An isoleucine in a loop of the polymeric immunoglobulin receptor, the protein that carries IgA across mucosal epithelia, offered a conspicuous hydrophobic foothold in a largely polar site. A short helix and several strands supplied much of the surrounding surface. The binder was a helical miniprotein of 92 residues.

Target sequence: KSPIFGPEEVNSVEGNSVSITCYYPPTSVNRHTRKYWCRQGARGGCITLISSEGYVSSKYAGRANLTNFPENGTFVVNIAQLSQDDSGRYKCGLGINSRGLSFDVSLEVLEHHHHHH

Starting binder sequence: MKKIDLKGFTKEELIVILALLSEQESKGYENVGMGKILSYIEKRAGNPEMTLKEAKKIYKSLPKEKKKIIDEILKENRKLYEKYKKEDLKKQ

Modelled complex:
Amino acid sequence: KSPIFGPEEVNSVEGNSVSITCYYPPTSVNRHTRKYWCRQGARGGCITLISSEGYVSSKYAGRANLTNFPENGTFVVNIAQLSQDDSGRYKCGLGINSRGLSFDVSLEVLEHHHHHH
Amino acid sequence: MKKIDLKGFTKEELIVILALLSEQESKGYENVGMGKILSYIEKRAGNPEMTLKEAKKIYKSLPKEKKKIIDEILKENRKLYEKYKKEDLKKQ
């Protein structure tokens, strides 16, 4: 058993940034396996938005990064300039999307209210 | 990495590579060190499903040069996995 852990639910507001930390057992195998953050589609499948080998989706260009910390068995996905369109279901995981070790993350980005308060 | 050149592969042939790597993963050979290849395939061809039966059929029909490249990818994946698995067993 090699569980991946992360936050089950992440809440934020439009315009803010979020950091999502995912944990994996720091075995030599896991340290060298691809790390990914993907978005679950409406018809299944999980489309990679960013990965440890340098891939970044155009939807994230300029506002996200993935940093791996192999000695601690973690990687962090930072996403800035959140919009409500970023709300959705995601996975962070190791290997091929959804076929290996992964953890489901629900991200909810609430509408900012420029007259709020 | 210079030995592995995928520019001449079609999208379908890239998906064959993904399916064969996925088979290795299901048999316990996790895809360590394959991240650049996986990202390249996803960028070019996405991550569509392909059955193992279909993938093997297409593989058998490929030119020798493409088969050799695929064989090398699969061999390298097993080699890297065995290397890191051996390191893990020594720590237990």
């Amino acid at each position: 058993k090699s569980p991946i852990f992360g936050p089950e639910e992440v809440n934020s507001v439009e315009g803010n940034s979020v950091s999502i930390t995912c944990y994996y057992p720091p075995t030599s195998v896991n340290r060298h396996t691809r790390k990914y953050w993907c978005r679950q589609g409406a018809r299944g499948g999980c489309i990679t938005l960013i990965s440890s080998e340098g891939y970044v989706s155009s939807k994230y260009a300029g506002r996200a990064n993935l940093t791996n910390f192999p000695e601690n068995g973690t990687f962090v996905v930072n996403i800035a300039q959140l919009s409500q369109d970023d709300s959705g279901r995601y996975k962070c995981g190791l290997g091929i999307n959804s076929r290996g070790l992964s953890f489901d993350v629900s991200l909810e980005v609430l509408e900012h209210h420029h007259h709020h308060h | 990495m210079k030995k592995i050149d995928l520019k001449g592969f079609t999208k379908e042939e890239l998906i064959v590579i993904l399916a064969l790597l996925s088979e290795q993963e299901s048999k316990g050979y996790e895809n360590v060190g394959m991240g650049k290849i996986l990202s390249y395939i996803e960028k070019r061809a996405g991550n569509p499903e392909m059955t193992l039966k279909e993938a093997k059929k297409i593989y058998k029909s490929l030119p020798k040069e493409k088969k050799k490249i695929i064989d090398e990818i699969l061999k390298e994946n097993r080699k890297l996995y065995e290397k890191y698995k051996k390191e893990d067993l020594k720590k237990q």

All structures and binding outcomes described here were predicted by computation, and none came from an experiment. In the starting model, the binder's first helix faced target Ile96 and Arg99, and the following loop ran past target Val29, His32 and Thr33. Its second helix lay against target Arg34, Thr48 and Ser51, while its fourth met target Thr27, Ser28 and Val29. Each trial tested a mutation against the template, meaning the best design up to that point.

The first trial, E42I, weakened predicted binding. Glu42, in the binder's second helix, had formed a salt bridge with target Arg34 and hydrogen bonds with target Thr48. Isoleucine could supply neither and only grazed both residues. Binder Lys43 gained contact with target Tyr55, but this apparently did not make up for the loss, and glutamate was retained.

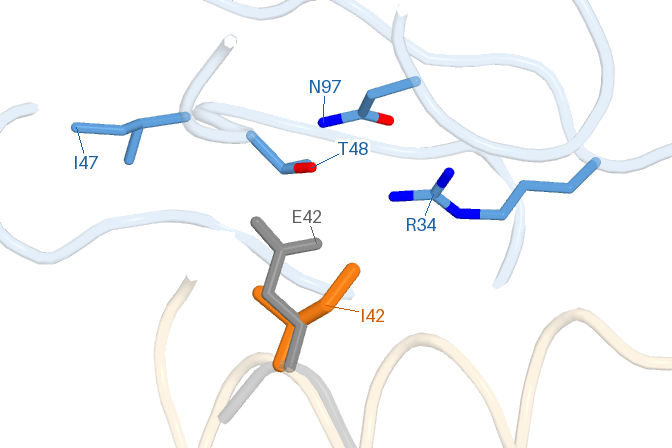
The E42I mutation beside target Arg34, Ile47, Thr48 and Asn97, with the old side chain in gray, the new one in orange and target residues in blue. Here and below, any dashes link polar atoms that lie close in one sampled model; the description keeps to bonds found in a majority of the models.

Y84F, in the binder's fourth helix, left predicted binding essentially unchanged. Phenylalanine rested against target Ser28, Val29 and His32 just as tyrosine had, suggesting that the ring made these contacts with little help from the hydroxyl. The template kept its tyrosine.

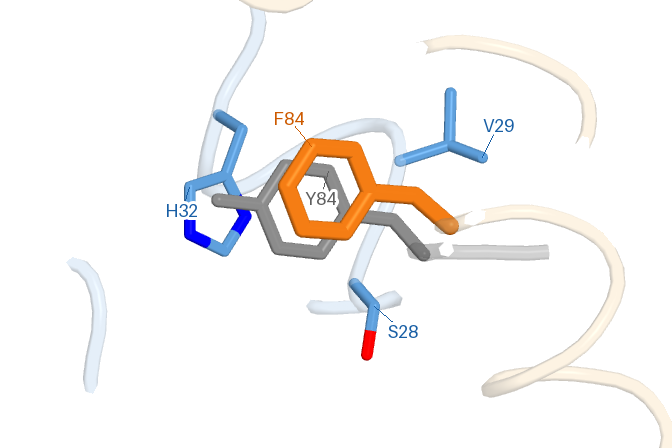
Y84F with target Ser28, Val29 and His32.

With V32L, the modelled interface neither improved nor deteriorated. Val32, in the binder loop, had touched target Val29, His32 and Thr33. The longer leucine preserved the contacts with Val29 and Thr33 but gave up the histidine. Either aliphatic residue seemed acceptable here, and valine stayed.

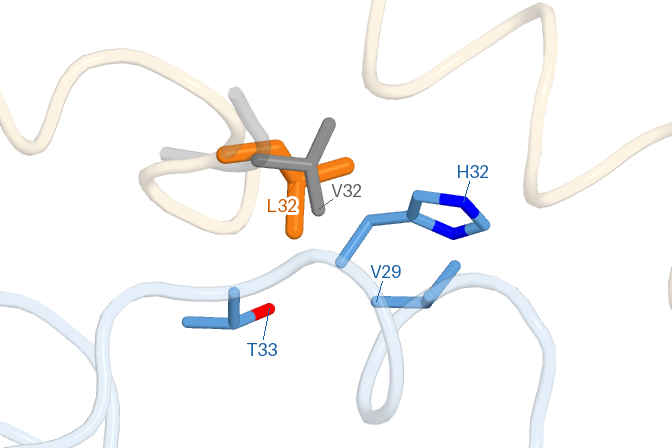
V32L with target Val29, His32 and Thr33.

The S22H trial made no appreciable difference to predicted binding. Ser22, in the binder's first helix, had been hydrogen-bonded to target Arg99. Histidine lost that bond but remained against the arginine and also reached target Ile96. The added surface may have offset the lost polar interaction, and the mutation was not kept.

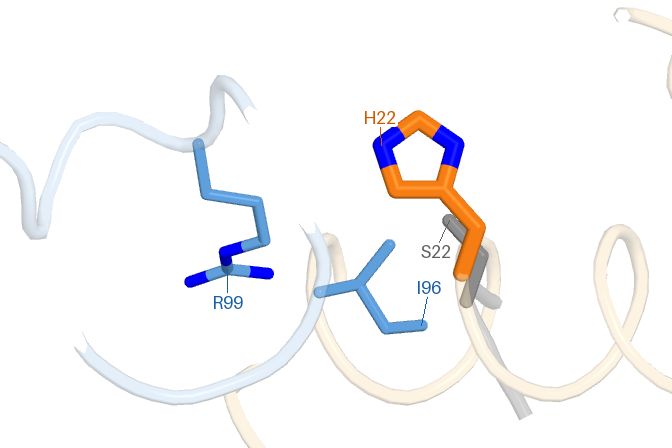
S22H with target Ile96 and Arg99.

N31P improved the modelled interface. Asn31, in the binder loop, had made only glancing contact with target Thr33, Arg34 and Ile96, whereas proline settled against target Gly95 and Ile96. Its compact, nonpolar ring probably suited this surface better than an amide did, and its restricted backbone may have steadied the loop. Binder Glu25 also came into contact with target Arg99. This design became the template.

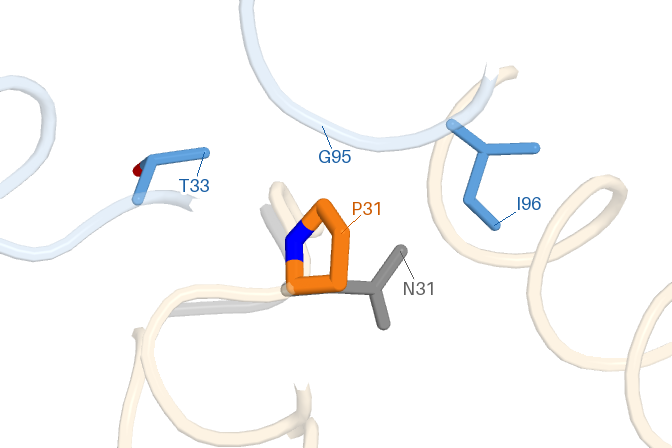
N31P with target Thr33, Gly95 and Ile96.

Predicted binding became much weaker with D88N. Asp88, in the binder's fourth helix, had hydrogen-bonded to the side chain of target Ser28 and the backbone of Ser28 and Val29. Asparagine still lay against target Thr27 and Ser28, but of those bonds it kept only the one to the Ser28 backbone. Ser28 and Val29 begin a helix, where exposed backbone NH groups favor a negatively charged acceptor, so the neutral amide was probably a poor substitute. Hydrogen bonds from binder Glu25 to target Ile96 and from binder Ser39 to target Ser51 also disappeared. Aspartate was retained.

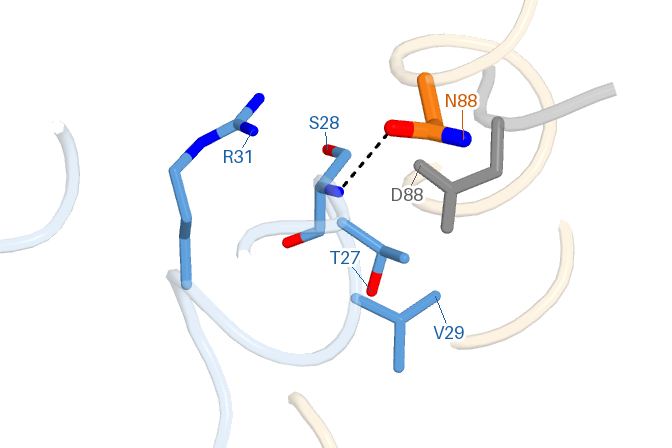
D88N with target Thr27, Ser28, Val29 and Arg31.

E30F, in the binder loop, had little effect on predicted binding. Glutamate had leaned on target Val29 and Leu101, and phenylalanine met the same residues. Although an aromatic ring might have been expected to suit such hydrophobic neighbors, it brought no evident benefit and was not adopted.

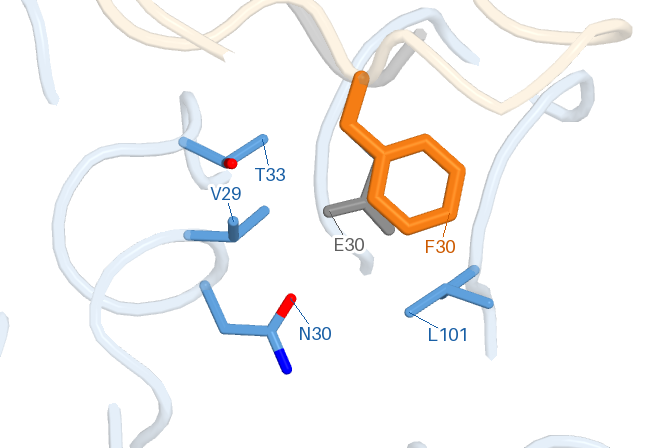
E30F with target Val29, Asn30, Thr33 and Leu101.

At the same position, E30S left the modelled interface about as favorable as the template's. The short serine no longer reached target Leu101 and only brushed target Val29 and Thr33. That this cost so little implied that the binder's glutamate had been contributing little overall. The template was unchanged.

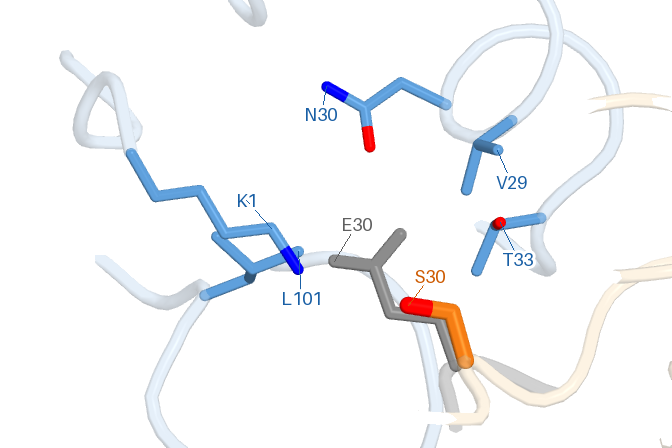
E30S with target Val29, Asn30, Thr33 and Leu101.

The modelled interface deteriorated with D88T. Threonine kept contact with target Thr27 and a hydrogen bond to the backbone of target Ser28, but lost the bonds to the Ser28 side chain and the Val29 backbone. As with asparagine, a neutral group seemed unable to replace the binder's carboxylate at the start of the target helix, and Asp88 remained.

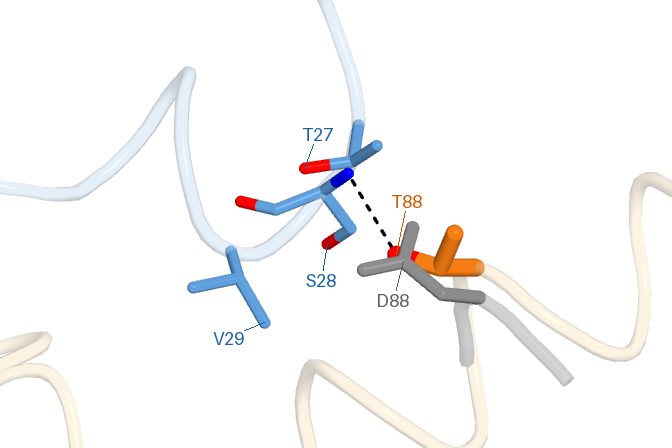
D88T with target Thr27, Ser28 and Val29.

E30L strengthened predicted binding. Leucine lay against target Val29 and Leu101, as both glutamate and phenylalanine had, so the list of partners did not explain the gain. A flexible aliphatic side chain may simply have fitted them better than a charged group or a flat ring. Next to it in the loop, binder Gly33 regained a backbone hydrogen bond with target His32, while bonds from binder Ser39 to target Ser51 and from binder Asp88 to target Ser28 dropped out. Leu30 joined Pro31 in the template.

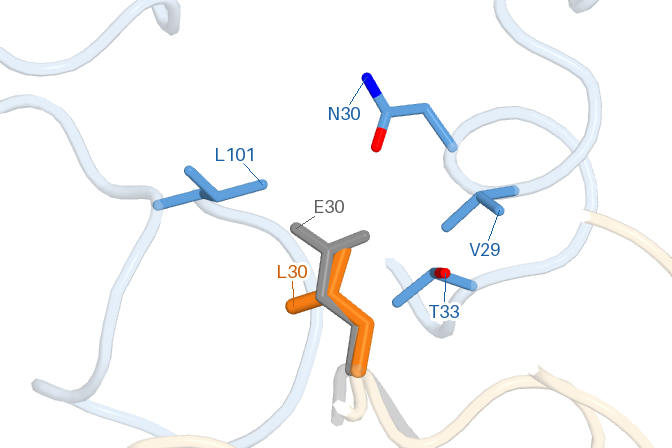
E30L with target Val29, Asn30, Thr33 and Leu101.

L18K, in the binder's first helix, made predicted binding much stronger. Lysine preserved the leucine's contact with target Ile96, presumably through its hydrocarbon stem, but placed a positive charge near target Arg34, which would ordinarily be unfavorable. These local contacts did not account for the result. A possible explanation lay further along the helix, where binder Glu25 left target Arg99, moved against target Gly95 and Asn97, and hydrogen-bonded to the Asn97 backbone. Binder Glu42 meanwhile lost its contacts with target Thr48. The mutation was carried forward with the two loop changes.

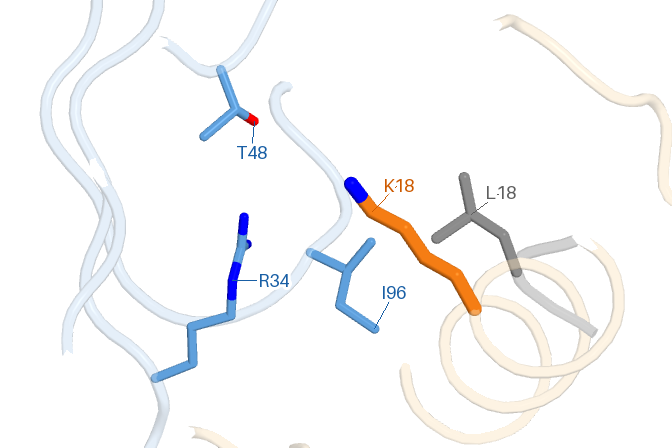
L18K with target Arg34, Thr48 and Ile96.

The E25S trial gave weaker predicted binding. Binder Glu25 had stretched along target Gly95 and Asn97 and accepted hydrogen bonds from the backbone of Ile96 and Asn97. Serine, apparently too short to do the same, merely skimmed Ile96. Binder Lys18 also lost target Ile96, and binder Pro31 lost target Thr33. New contacts with target Ile47 and Thr48 did not compensate, which supported a role for the glutamate in securing the target loop. It stayed in the template.

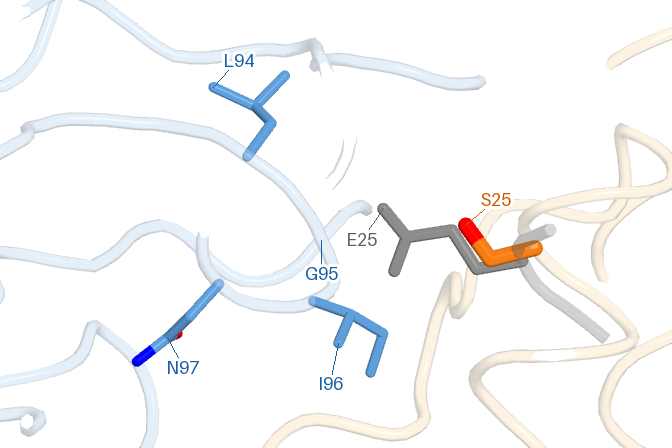
E25S with target Leu94, Gly95, Ile96 and Asn97.

With L30T, the modelled interface deteriorated. In this template, binder Leu30 spanned target Val29, Thr33 and Leu101, and the shorter, more polar threonine reached only the first two. Binder Glu25 and Pro31 also lost contact with target Asn97 and Thr33, respectively. Taken with the earlier variants, this suggested that the position rewarded a well-fitted aliphatic contact with Leu101, since glutamate and phenylalanine had touched it without outperforming serine. Leucine was kept.

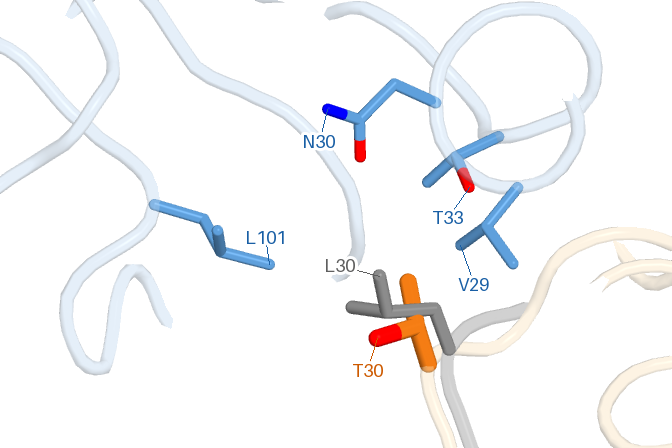
L30T with target Val29, Asn30, Thr33 and Leu101.

E42F left predicted binding roughly where it had been. Binder Glu42 now formed a salt bridge with target Arg34, hydrogen-bonded to target Ser51 and touched target Tyr55. Phenylalanine gave up the polar interactions and lay against target Thr48 and Tyr55. Its broad ring may have recovered enough contact to balance the loss, as isoleucine had not, although the two were tested on different templates. The salt bridge was evidently replaceable here, but glutamate was retained.

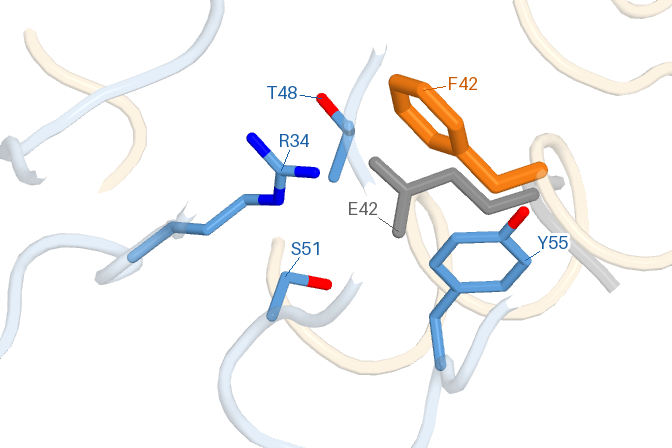
E42F with target Arg34, Thr48, Ser51 and Tyr55.

No clear change in predicted binding followed L21E, in the binder's first helix. Leucine had been at the margin of target Ile96, and glutamate made fuller contact with it, as did binder Glu25. However, hydrogen bonds from binder Gly33 to target His32 and from binder Ser39 to target Ser52 were lost. The gains and losses may have cancelled, and the template kept Leu21.

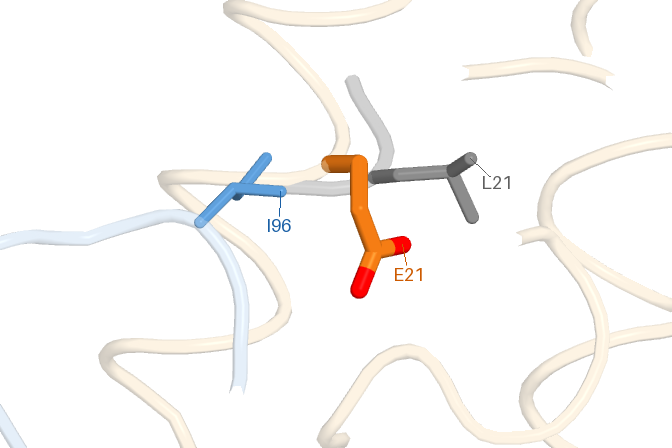
L21E with target Ile96.

K36Q, in the binder's second helix, left the modelled interface on a par with the template's. Lysine had formed a salt bridge with target Glu53, and glutamine stayed against that residue without the charge pairing. Binder Ser39 exchanged its hydrogen bonds to target Ser51 and Ser52 for contact with Glu53. The salt bridge probably added little, as is common when water competes for both charges. The mutation was not adopted.

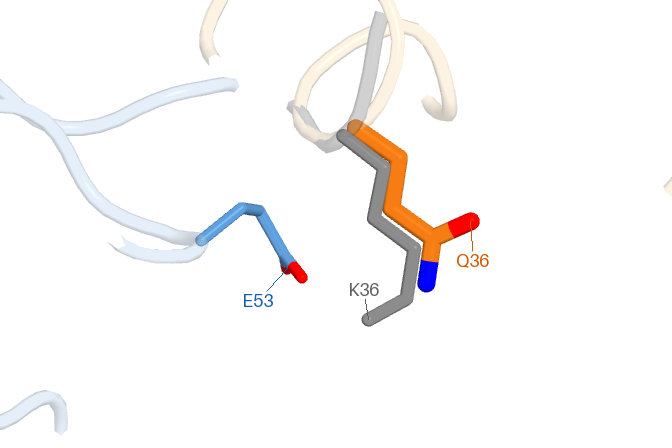
K36Q with target Glu53.

P31K made predicted binding much weaker. The binder's proline had nestled among target Thr33, Gly95 and Ile96. Lysine kept Ile96 and formed a hydrogen bond to Thr33 through its own backbone, but lost Gly95, and binder Glu25 came away from target Asn97. Like the original asparagine, lysine lacked the ring that probably both filled this space and shaped the loop. Proline remained.

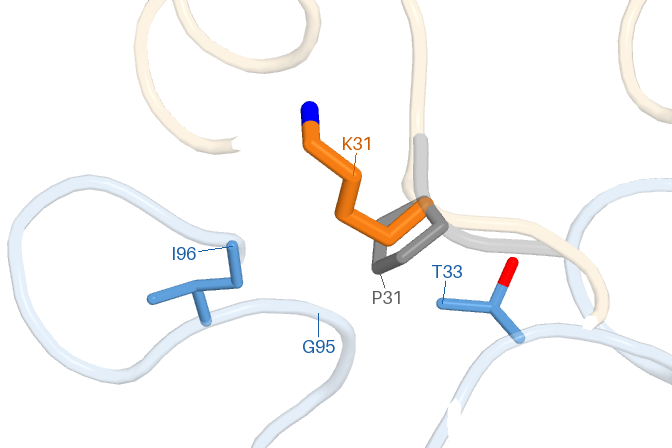
P31K with target Thr33, Gly95 and Ile96.

The modelled interface deteriorated sharply with Y81K. Tyr81, in the binder's fourth helix, had rested on target Val29, which lysine scarcely reached. A slender, charged side chain was probably a poor cover for this hydrophobic residue. The distant contacts between binder Glu25 and target Asn97 were also lost, so a wider shift of the binder may have contributed to the size of the effect. Tyrosine was retained.

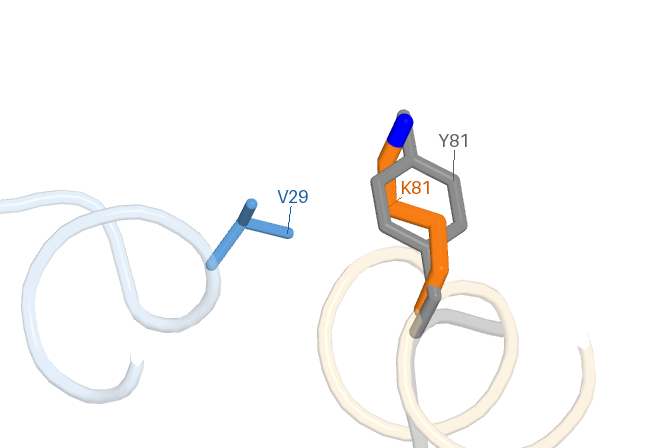
Y81K with target Val29.

D88S weakened predicted binding. Serine preserved the hydrogen bonds to the backbone of target Ser28 and Val29, but lost the bond to the Ser28 side chain and the close contact with Thr27 and Ser28. Bonds from binder Gly33 to target His32 and from binder Ser39 to target Ser52 also vanished. The backbone bonds alone therefore seemed insufficient, and all three neutral replacements pointed to a need for aspartate's charge or geometry. The template was unchanged.

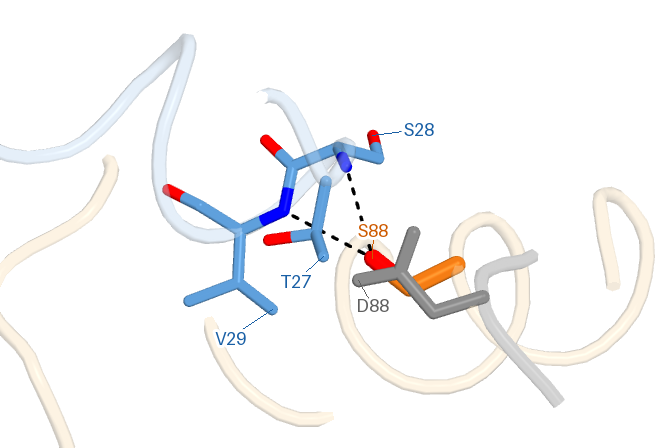
D88S with target Thr27, Ser28 and Val29.

The best design overall was L18K/E30L/N31P. Its predicted binding was much stronger than that of the starting binder, and its interface was modelled with confidence.

Final binder sequence: MKKIDLKGFTKEELIVIKALLSEQESKGYLPVGMGKILSYIEKRAGNPEMTLKEAKKIYKSLPKEKKKIIDEILKENRKLYEKYKKEDLKKQ

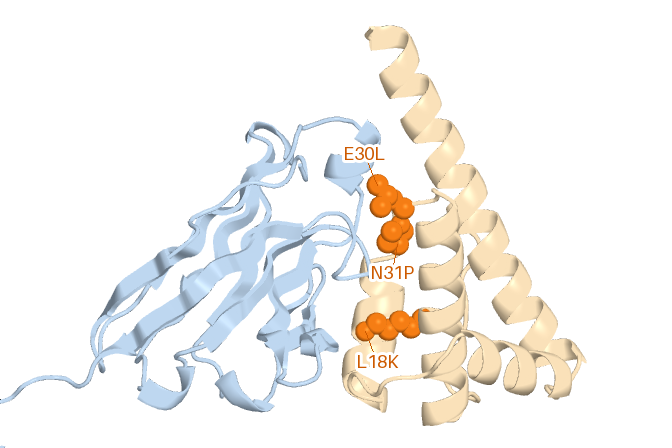
The whole final complex, with the target in pale blue, the binder in pale orange and the side chains that differ from the start as orange spheres.

The predictions favored a binder that combined closely fitted nonpolar contacts with carboxylates directed at the target's backbone. At the start of the target helix, Ser28 and Val29 were best met by binder Asp88, with an aromatic residue at binder position 81 covering Val29 and either tyrosine or phenylalanine at position 84. The binder loop did best with leucine at position 30, against target Val29, Thr33 and Leu101, and proline at position 31, against target Thr33, Gly95 and Ile96. The backbone of target Ile96 and Asn97 called for the reach of binder Glu25. Lysine was strongly preferred to leucine at binder position 18, although its benefit may have been indirect.

Binder positions 21, 22, 32 and 36 tolerated the substitutions tried, and position 42 accepted glutamate or phenylalanine. The changes to avoid, according to the models, were neutral replacements for Asp88, lysine at positions 31 or 81, short polar residues in place of Glu25 or Leu30, and isoleucine at position 42. On this surface, the predictions depended more on fit around target Val29 and Ile96 and on engaging the neighboring backbone than on keeping individual salt bridges.